The target is a glycosyltransferase from Thermoplasmata.

Target sequence: MGNKSLNMRLAVVIPAFNEENTISKVIKNIPKDCADSVIIIVVDDGSTDDTSEKAIKAGADKIIRHRQNMGLEASPLIRK

Starting minibinder: DEHTIRIDLSGLLRLAEAIRNGQPRPSFEIRVDGEPIRARRESERTFSFRFRGRRWIPVFNPDGSLQYLILILQ

In silico complex, binder last:
């Protein structure tokens, strides 16, 4: 019944490609009260629209941009 | 750019399918980046898996596509 607070830290990794119309809602719907901190990371897979700009405005903490549309990448979150 | 990790979405589609179909299985195998990994059910609609030393919880749209991944940092 876990309302135990919580030395828990989460990252939320959001893949995005040409999602300028949806990315703000996705970010704003992320529950932030389920952990002591939540870091929101958008992986922008080479968007040609305002996806990254709208992600920043909606509260993304970090944007990782790919040079090309290559799918989800998790390299900043997984050390080699 | 030089060492990007691609996650094989076919394994995640199996998780989405299991959630959509209400499968009662407590765990099953998926592939993430070509690696066989045992996904564990956390709730009726949630699975987790360990990958590269961390626990991940995928969250899916109603259409079965990936909405985002939750990564537990500790």
């Amino acid at each position: 019944m876990g309302n135990k607070s919580l030395n828990m830290r989460l990252a939320v990794v959001i893949p995005a490609f040409n999602e300028e119309n949806t990315i703000s809602k996705v970010i704003k719907n992320i529950p932030k009260d389920c952990a002591d901190s939540v870091i929101i990371i958008v992986v922008d897979d080479g968007s040609t629209d305002d996806t990254s700009e709208k992600a920043i405005k909606a509260g993304a903490d970090k944007i990782i941009r790919h040079r090309q549309n290559m799918g989800l990448e998790a390299s900043p979150l997984i050390r080699k | 750019d030089e060492h990007t990790i691609r996650i094989d979405l076919s394994g995640l589609l199996r998780l989405a399918e299991a959630i959509r179909n209400g499968q009662p299985r407590p765990s099953f195998e998926i592939r993430v980046d070509g690696e066989p990994i045992r996904a564990r059910r956390e709730s009726e609609r949630t699975f987790s898996f360990r990958f590269r030393g961390r626990r991940w919880i995928p969250v899916f749209n109603p259409d079965g596509s990936l909405q985002y991944l939750i990564l537990i940092l500790q």

Every structure and outcome described here is predicted by a model, and none has been measured in the lab.

What happens with leucine in place of the binder's Tyr68 and tyrosine in place of its Leu71? Both sit on the binder's fifth strand. Tyr68 rests against the target's Val12, Ile14, Val26 and Ile30, while Leu71 makes a backbone hydrogen bond with target Ala11 and packs against Ala11 and Leu77.

Prediction: Computed binding goes down sharply, and the starting design remains the best design so far. The model cannot place the variant reliably. Leucine may cover the hydrophobic patch less well, or tyrosine may fit poorly at 71, but this trial cannot separate the two.

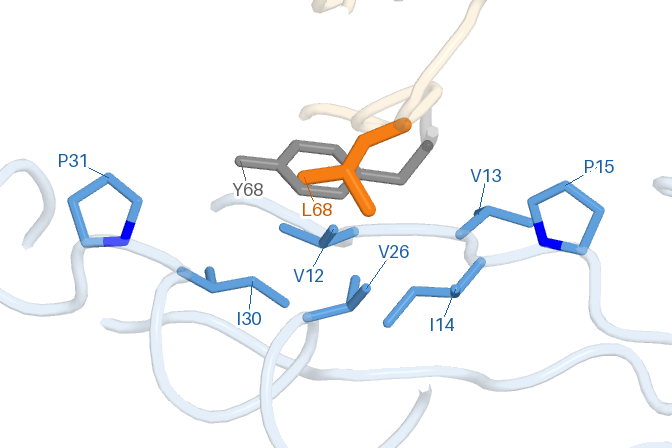
Leucine in place of binder Tyr68, laid onto the earlier pose, with the old side chain gray, the new one orange and target residues including Val12, Ile14, Val26 and Ile30 blue. Only one of the repeated predictions is pictured each time, with dashes for its possible hydrogen bonds; the discussion ignores those that don't recur across predictions.

How does arginine fare in place of the binder's Glu42? This glutamate lies on the second strand and has no lasting contact with the target.

Prediction: The swap is strongly disfavored by the calculation, and no dependable pose emerges. It turns a negative charge positive, which could affect the binder's own fold, but the contacts do not explain the result.

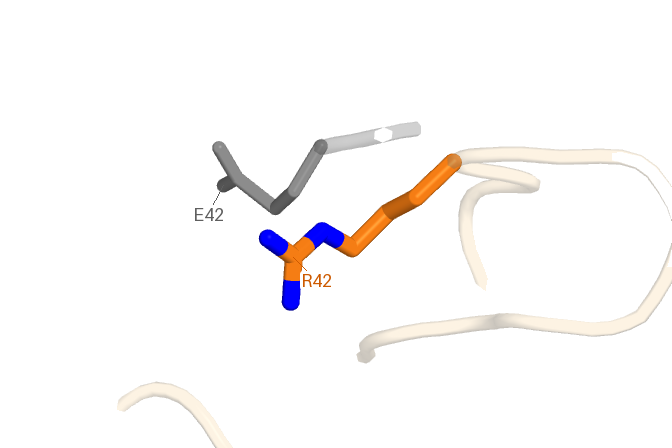
Arginine in place of binder Glu42, with no target residue near enough to show.

What about tryptophan in place of binder Tyr68, together with histidine in place of Leu73? Tyr68 covers the target patch around Val12 and Ile14. Leu73, in the loop after the fifth strand, pairs its backbone with target Arg9 and leans on Arg9, Leu10 and Ala11.

Prediction: The predicted effect is negative, so neither swap is kept. The binder docks differently: Trp68 now meets the target's Arg9, Leu10, Ala11 and Ile39, while His73 pairs with the backbone of target Val13 and touches Ile14 and Val26. The two positions have roughly traded places, which suggests that these side chains no longer suit the original strand alignment.

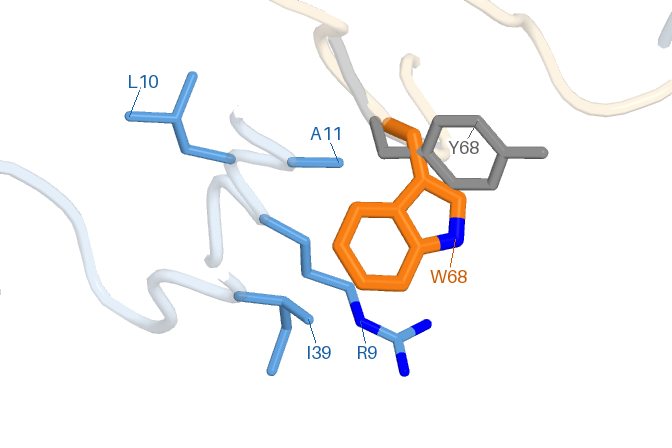
Tryptophan in place of binder Tyr68 near target Arg9, Leu10, Ala11 and Ile39, with the old binder laid onto the new pose.

What does proline do in place of the binder's Arg54? The arginine belongs to the fourth strand and does not consistently touch the target.

Prediction: Predicted affinity is lower, and arginine stays. Proline makes no regular contact either, but the pose moves and binder Arg6 picks up target Ser75. Proline restricts the backbone and lacks an amide hydrogen, so it may distort the strand.

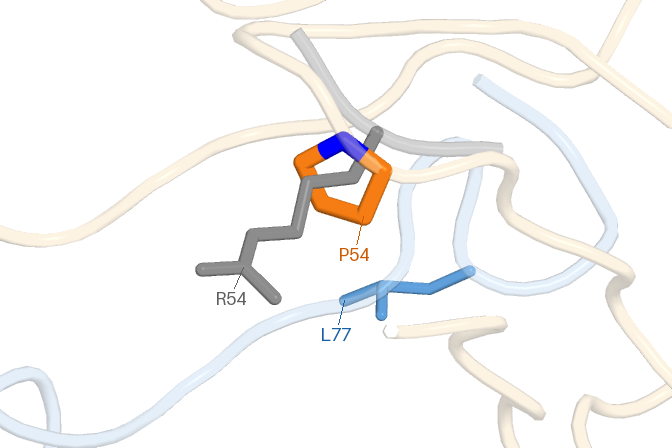
Proline in place of binder Arg54, shown with target Leu77.

How does tyrosine in place of binder Leu71 behave on its own? The leucine packs against target Ala11 and Leu77, and its backbone bonds to that of Ala11.

Prediction: The predicted effect is strongly negative, and the model finds no convincing placement. A rigid ring with a polar tip probably fits badly where the two backbones meet. This swap alone could account for the first trial's result, leaving the effect of leucine at 68 unknown.

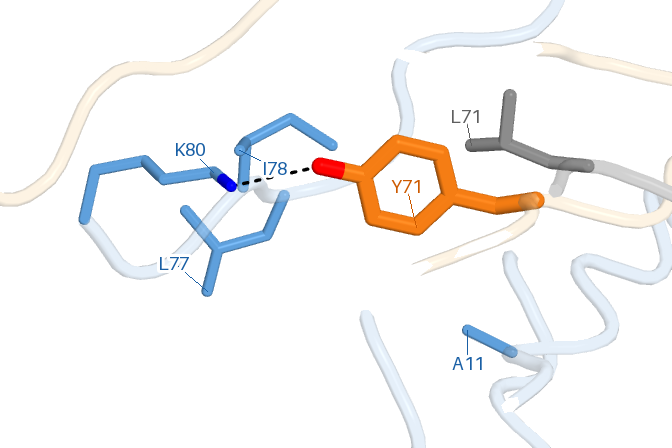
Tyrosine in place of binder Leu71, with target Ala11, Leu77, Ile78 and Lys80.

What follows from alanine in place of the binder's Leu69? This fifth-strand residue shares a backbone hydrogen bond with target Val13 and lies against target Leu72.

Prediction: Computed binding goes far down, and the pose becomes uncertain. Alanine can make the same backbone bond, so the likely cost is the lost hydrophobic bulk, which may help hold the strand in position.

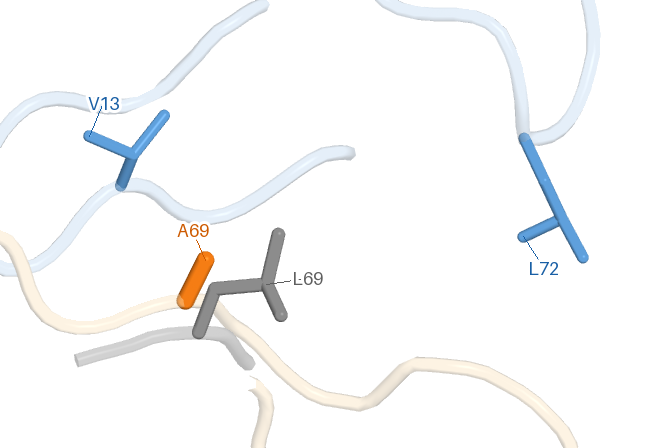
Alanine in place of binder Leu69, beside target Val13 and Leu72.

And alanine in place of binder Trp56? From the fourth strand, the tryptophan reaches the target's Ile78.

Prediction: This swap is heavily disfavored by the calculation. Ala56 has no stable target contact, the binder shifts, and its Thr4 leaves target Glu73. Removing so large a ring plausibly opens a gap in the surrounding packing.

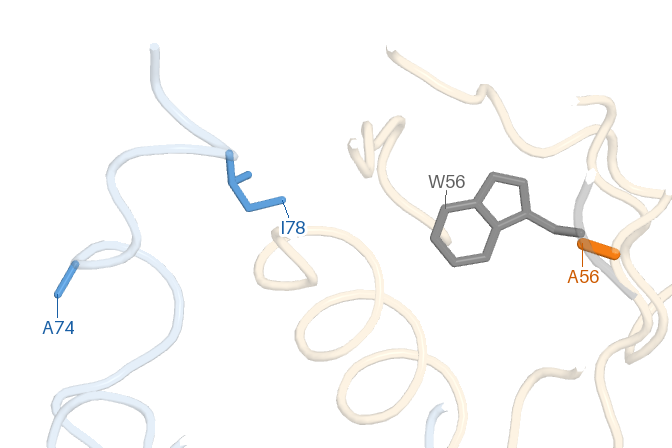
Alanine in place of binder Trp56, with target Ala74 and Ile78.

What if isoleucine goes in place of binder Trp56? Here a branched hydrophobic side chain replaces the ring that touches target Ile78.

Prediction: Predicted affinity is lower, though by less than with alanine, and tryptophan is retained. Ile56 fails to hold a target contact, and in the shifted pose binder Thr4 and Ile5 lose target Glu73 and Ile78, respectively. The two trials suggest that size matters here, with isoleucine filling only part of the space.

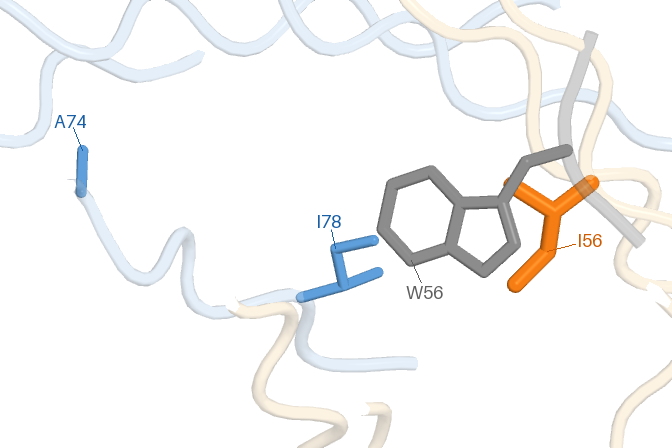
Isoleucine in place of binder Trp56, with target Ala74 and Ile78.

How does the binder respond to glycine in place of Asp1 and histidine in place of Phe51? Asp1, at the chain's start, has no regular target partner, and Phe51 on the third strand only grazes target Ile78.

Prediction: The pair is disfavored by the calculation and dropped. Neither new residue keeps contact with the target. A more polar ring at 51 might weaken local packing, but the contacts say little and either swap could be responsible.

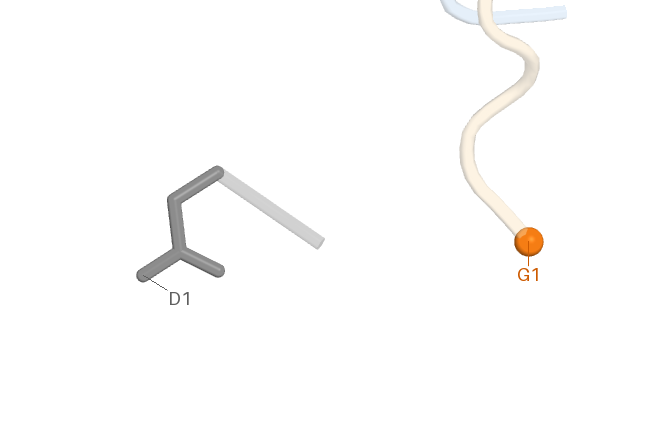
Glycine in place of binder Asp1, with the old binder laid onto the new pose and no target residue close enough to draw.

What comes of isoleucine in place of binder Thr4 plus phenylalanine in place of Leu71? Thr4, in the opening loop, touches target Glu73. Leu71 bonds to the backbone of target Ala11 and nestles against Ala11 and Leu77.

Prediction: Predicted affinity is much lower, with no trustworthy pose. The resemblance to the tyrosine result suggests that an aromatic ring at 71 is troublesome even without a hydroxyl, although the swap at position 4 may contribute.

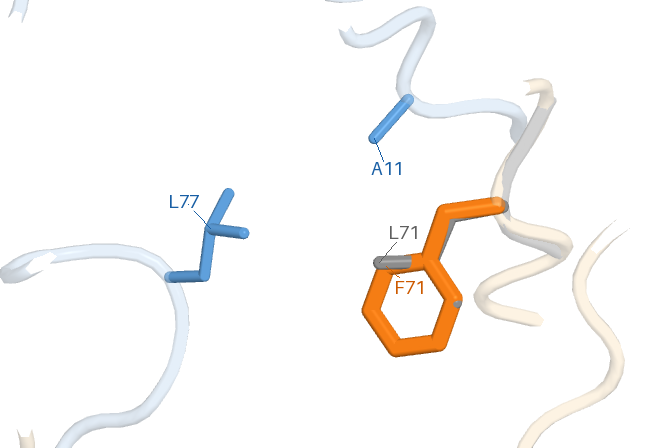
Phenylalanine in place of binder Leu71, next to target Ala11 and Leu77.

What is the effect of leucine in place of the binder's Ile7? This loop residue sits against target Leu72, and the swap moves a branch point without changing size.

Prediction: Computed binding is essentially unchanged, and the swap is not adopted. Leu7 brushes the target's Leu72, Glu73 and Leu77, while a shift in pose takes binder Thr4 off target Glu73 and binder Ile5 off target Ile78. These loop contacts may therefore be fairly dispensable.

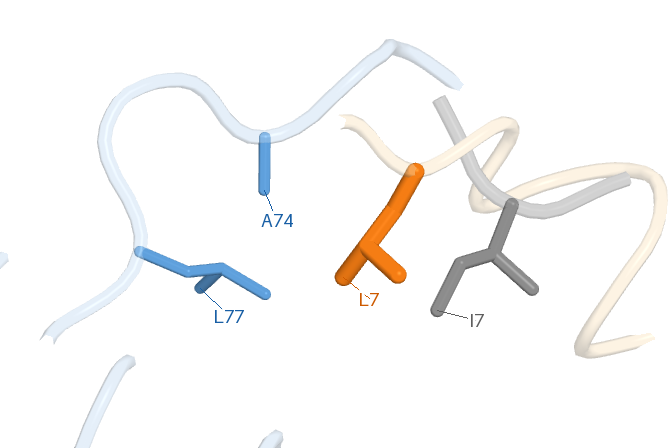
Leucine in place of binder Ile7 near target Ala74 and Leu77, with the old binder laid onto the new pose.

What does tryptophan in place of binder Tyr68 do alone? The tyrosine lies across the target's Val12, Ile14, Val26 and Ile30.

Prediction: Computed binding goes down steeply. The binder takes a different pose, in which Trp68 contacts target Ala11. Both variants carrying this tryptophan move it off the original patch, so the double ring is probably too large or poorly shaped for that spot.

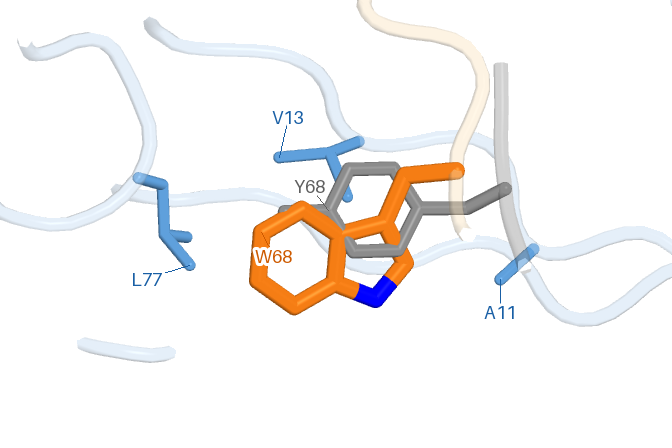
Tryptophan in place of binder Tyr68 near target Ala11, Val13 and Leu77, with the old binder laid onto the new pose.

How about isoleucine in place of binder Leu66? Located in the loop before the fifth strand, the leucine makes glancing contact with target Pro15 and Leu72.

Prediction: The predicted effect is negative. The pose shifts, and Ile66 retains only a light touch on target Pro15. Branching nearer the backbone may alter how the loop leads into the strand, though such faint contacts offer little evidence.

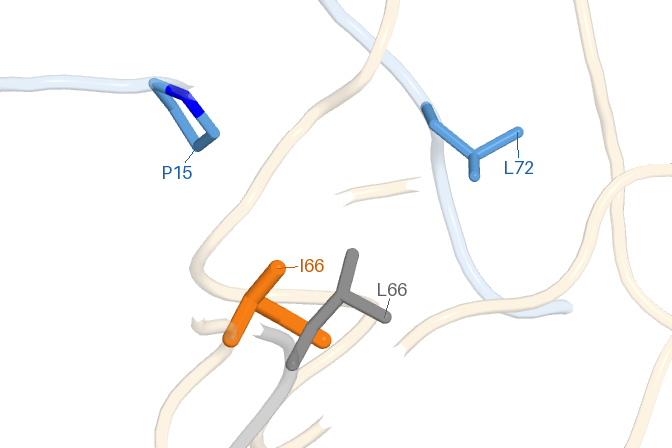
Isoleucine in place of binder Leu66, with target Pro15 and Leu72.

What happens with arginine in place of binder Leu71 and glutamate in place of Gln74? Leu71 pairs with target Ala11 and packs against it and Leu77. Gln74, at the binder's end, skims the target's Asn7, Met8 and Arg9.

Prediction: Predicted affinity is lower, leaving the starting sequence as the best design so far. In a shifted pose, Arg71 keeps the backbone bond to target Ala11 but loses the packing, and Glu74 has no persistent contact. A charged side chain seems a poor match for the hydrophobic surface facing 71, but neither swap is tested alone.

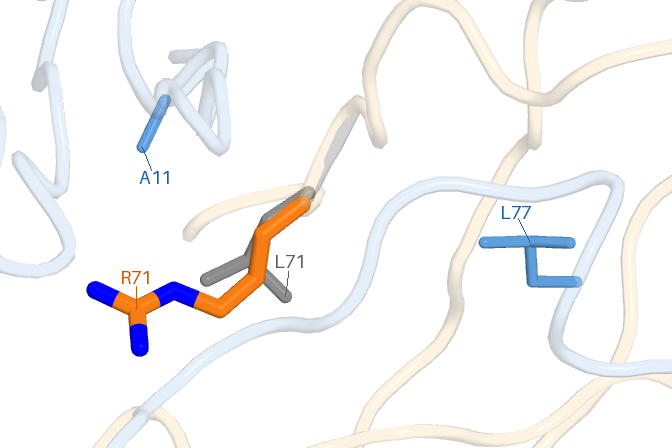
Arginine in place of binder Leu71, beside target Ala11 and Leu77.

How does methionine fare in place of the binder's Ile7? The isoleucine contacts target Leu72, and methionine is longer, unbranched and more flexible.

Prediction: The swap is favored by the calculation, and Met7 becomes part of the best design so far. Yet it has no lasting target contact, and binder Trp56 loses its hold on target Ile78. The contacts do not explain the gain; perhaps methionine lets the loop settle more comfortably.

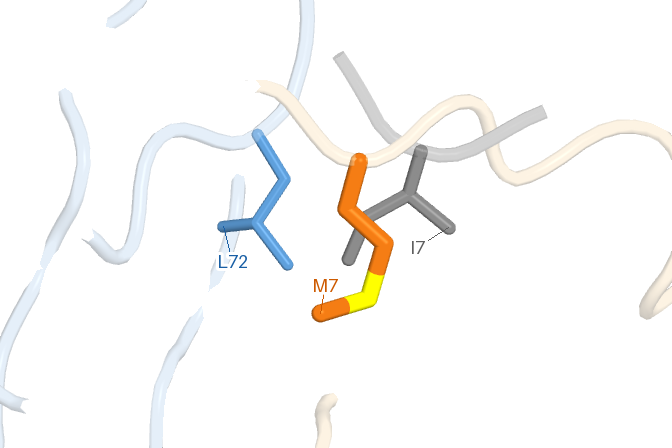
Methionine in place of binder Ile7, shown with target Leu72.

With Met7 carried forward, what do serine in place of binder Leu9 and asparagine in place of Gln74 do? Leu9, in the first helix, has no regular target contact, while Gln74 in this design hydrogen bonds to target Arg9.

Prediction: Computed binding goes up, and both swaps are kept. Asn74 hydrogen bonds to the backbone of target Asn7 and Arg9 and rests against Met8. Ser9 just reaches target Ile78, and the pose shifts so that binder His3 meets target Ile41. The shorter amide may line up better with the target's backbone, but the gain cannot be assigned to either swap alone.

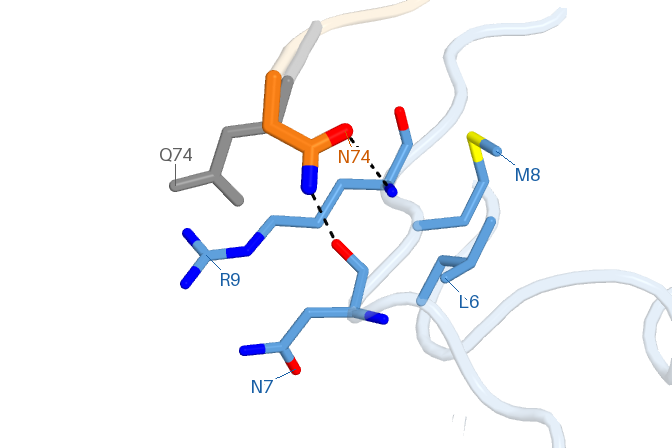
Asparagine in place of binder Gln74, with target Leu6, Asn7, Met8 and Arg9.

The best design overall carries Met7, Ser9 and Asn74. Its predicted affinity is much higher than that of the starting design, and its interface is modelled with confidence.

Final sequence: DEHTIRMDSSGLLRLAEAIRNGQPRPSFEIRVDGEPIRARRESERTFSFRFRGRRWIPVFNPDGSLQYLILILN

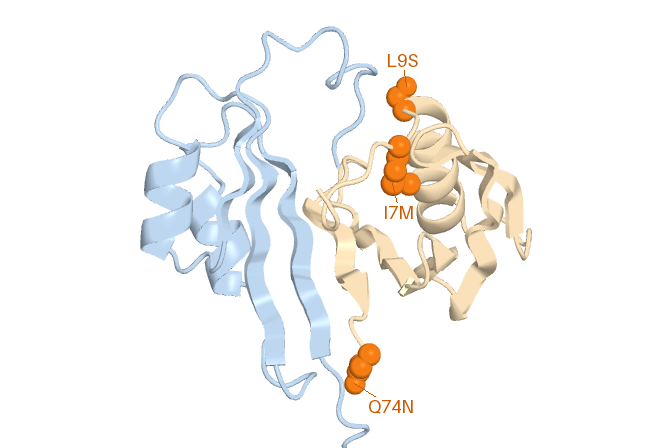
The final complex, with the target pale blue, the binder pale orange and the side chains that differ from the start as orange spheres.

For this target, the predictions favor a binder strand that pairs with the target's own, through backbone bonds from binder Leu69, Leu71 and Leu73 to target Val13, Ala11 and Arg9. Hydrophobic side chains support that pairing: leucine at those positions, binder Ile70 and Ile72 against target Leu10, and binder Tyr68 on the target patch of Val12, Ile14, Val26 and Ile30.

Around that strand, the calculations prefer a large ring at binder position 56, methionine at 7, and a short neutral amide at 74 together with serine at 9. They disfavor tryptophan at 68, trimming 56 or 69, and every tested variant with an aromatic or charged residue at 71. They also argue against isoleucine at 66, proline at 54 and a charge reversal at 42, so even positions with little or no target contact deserve care.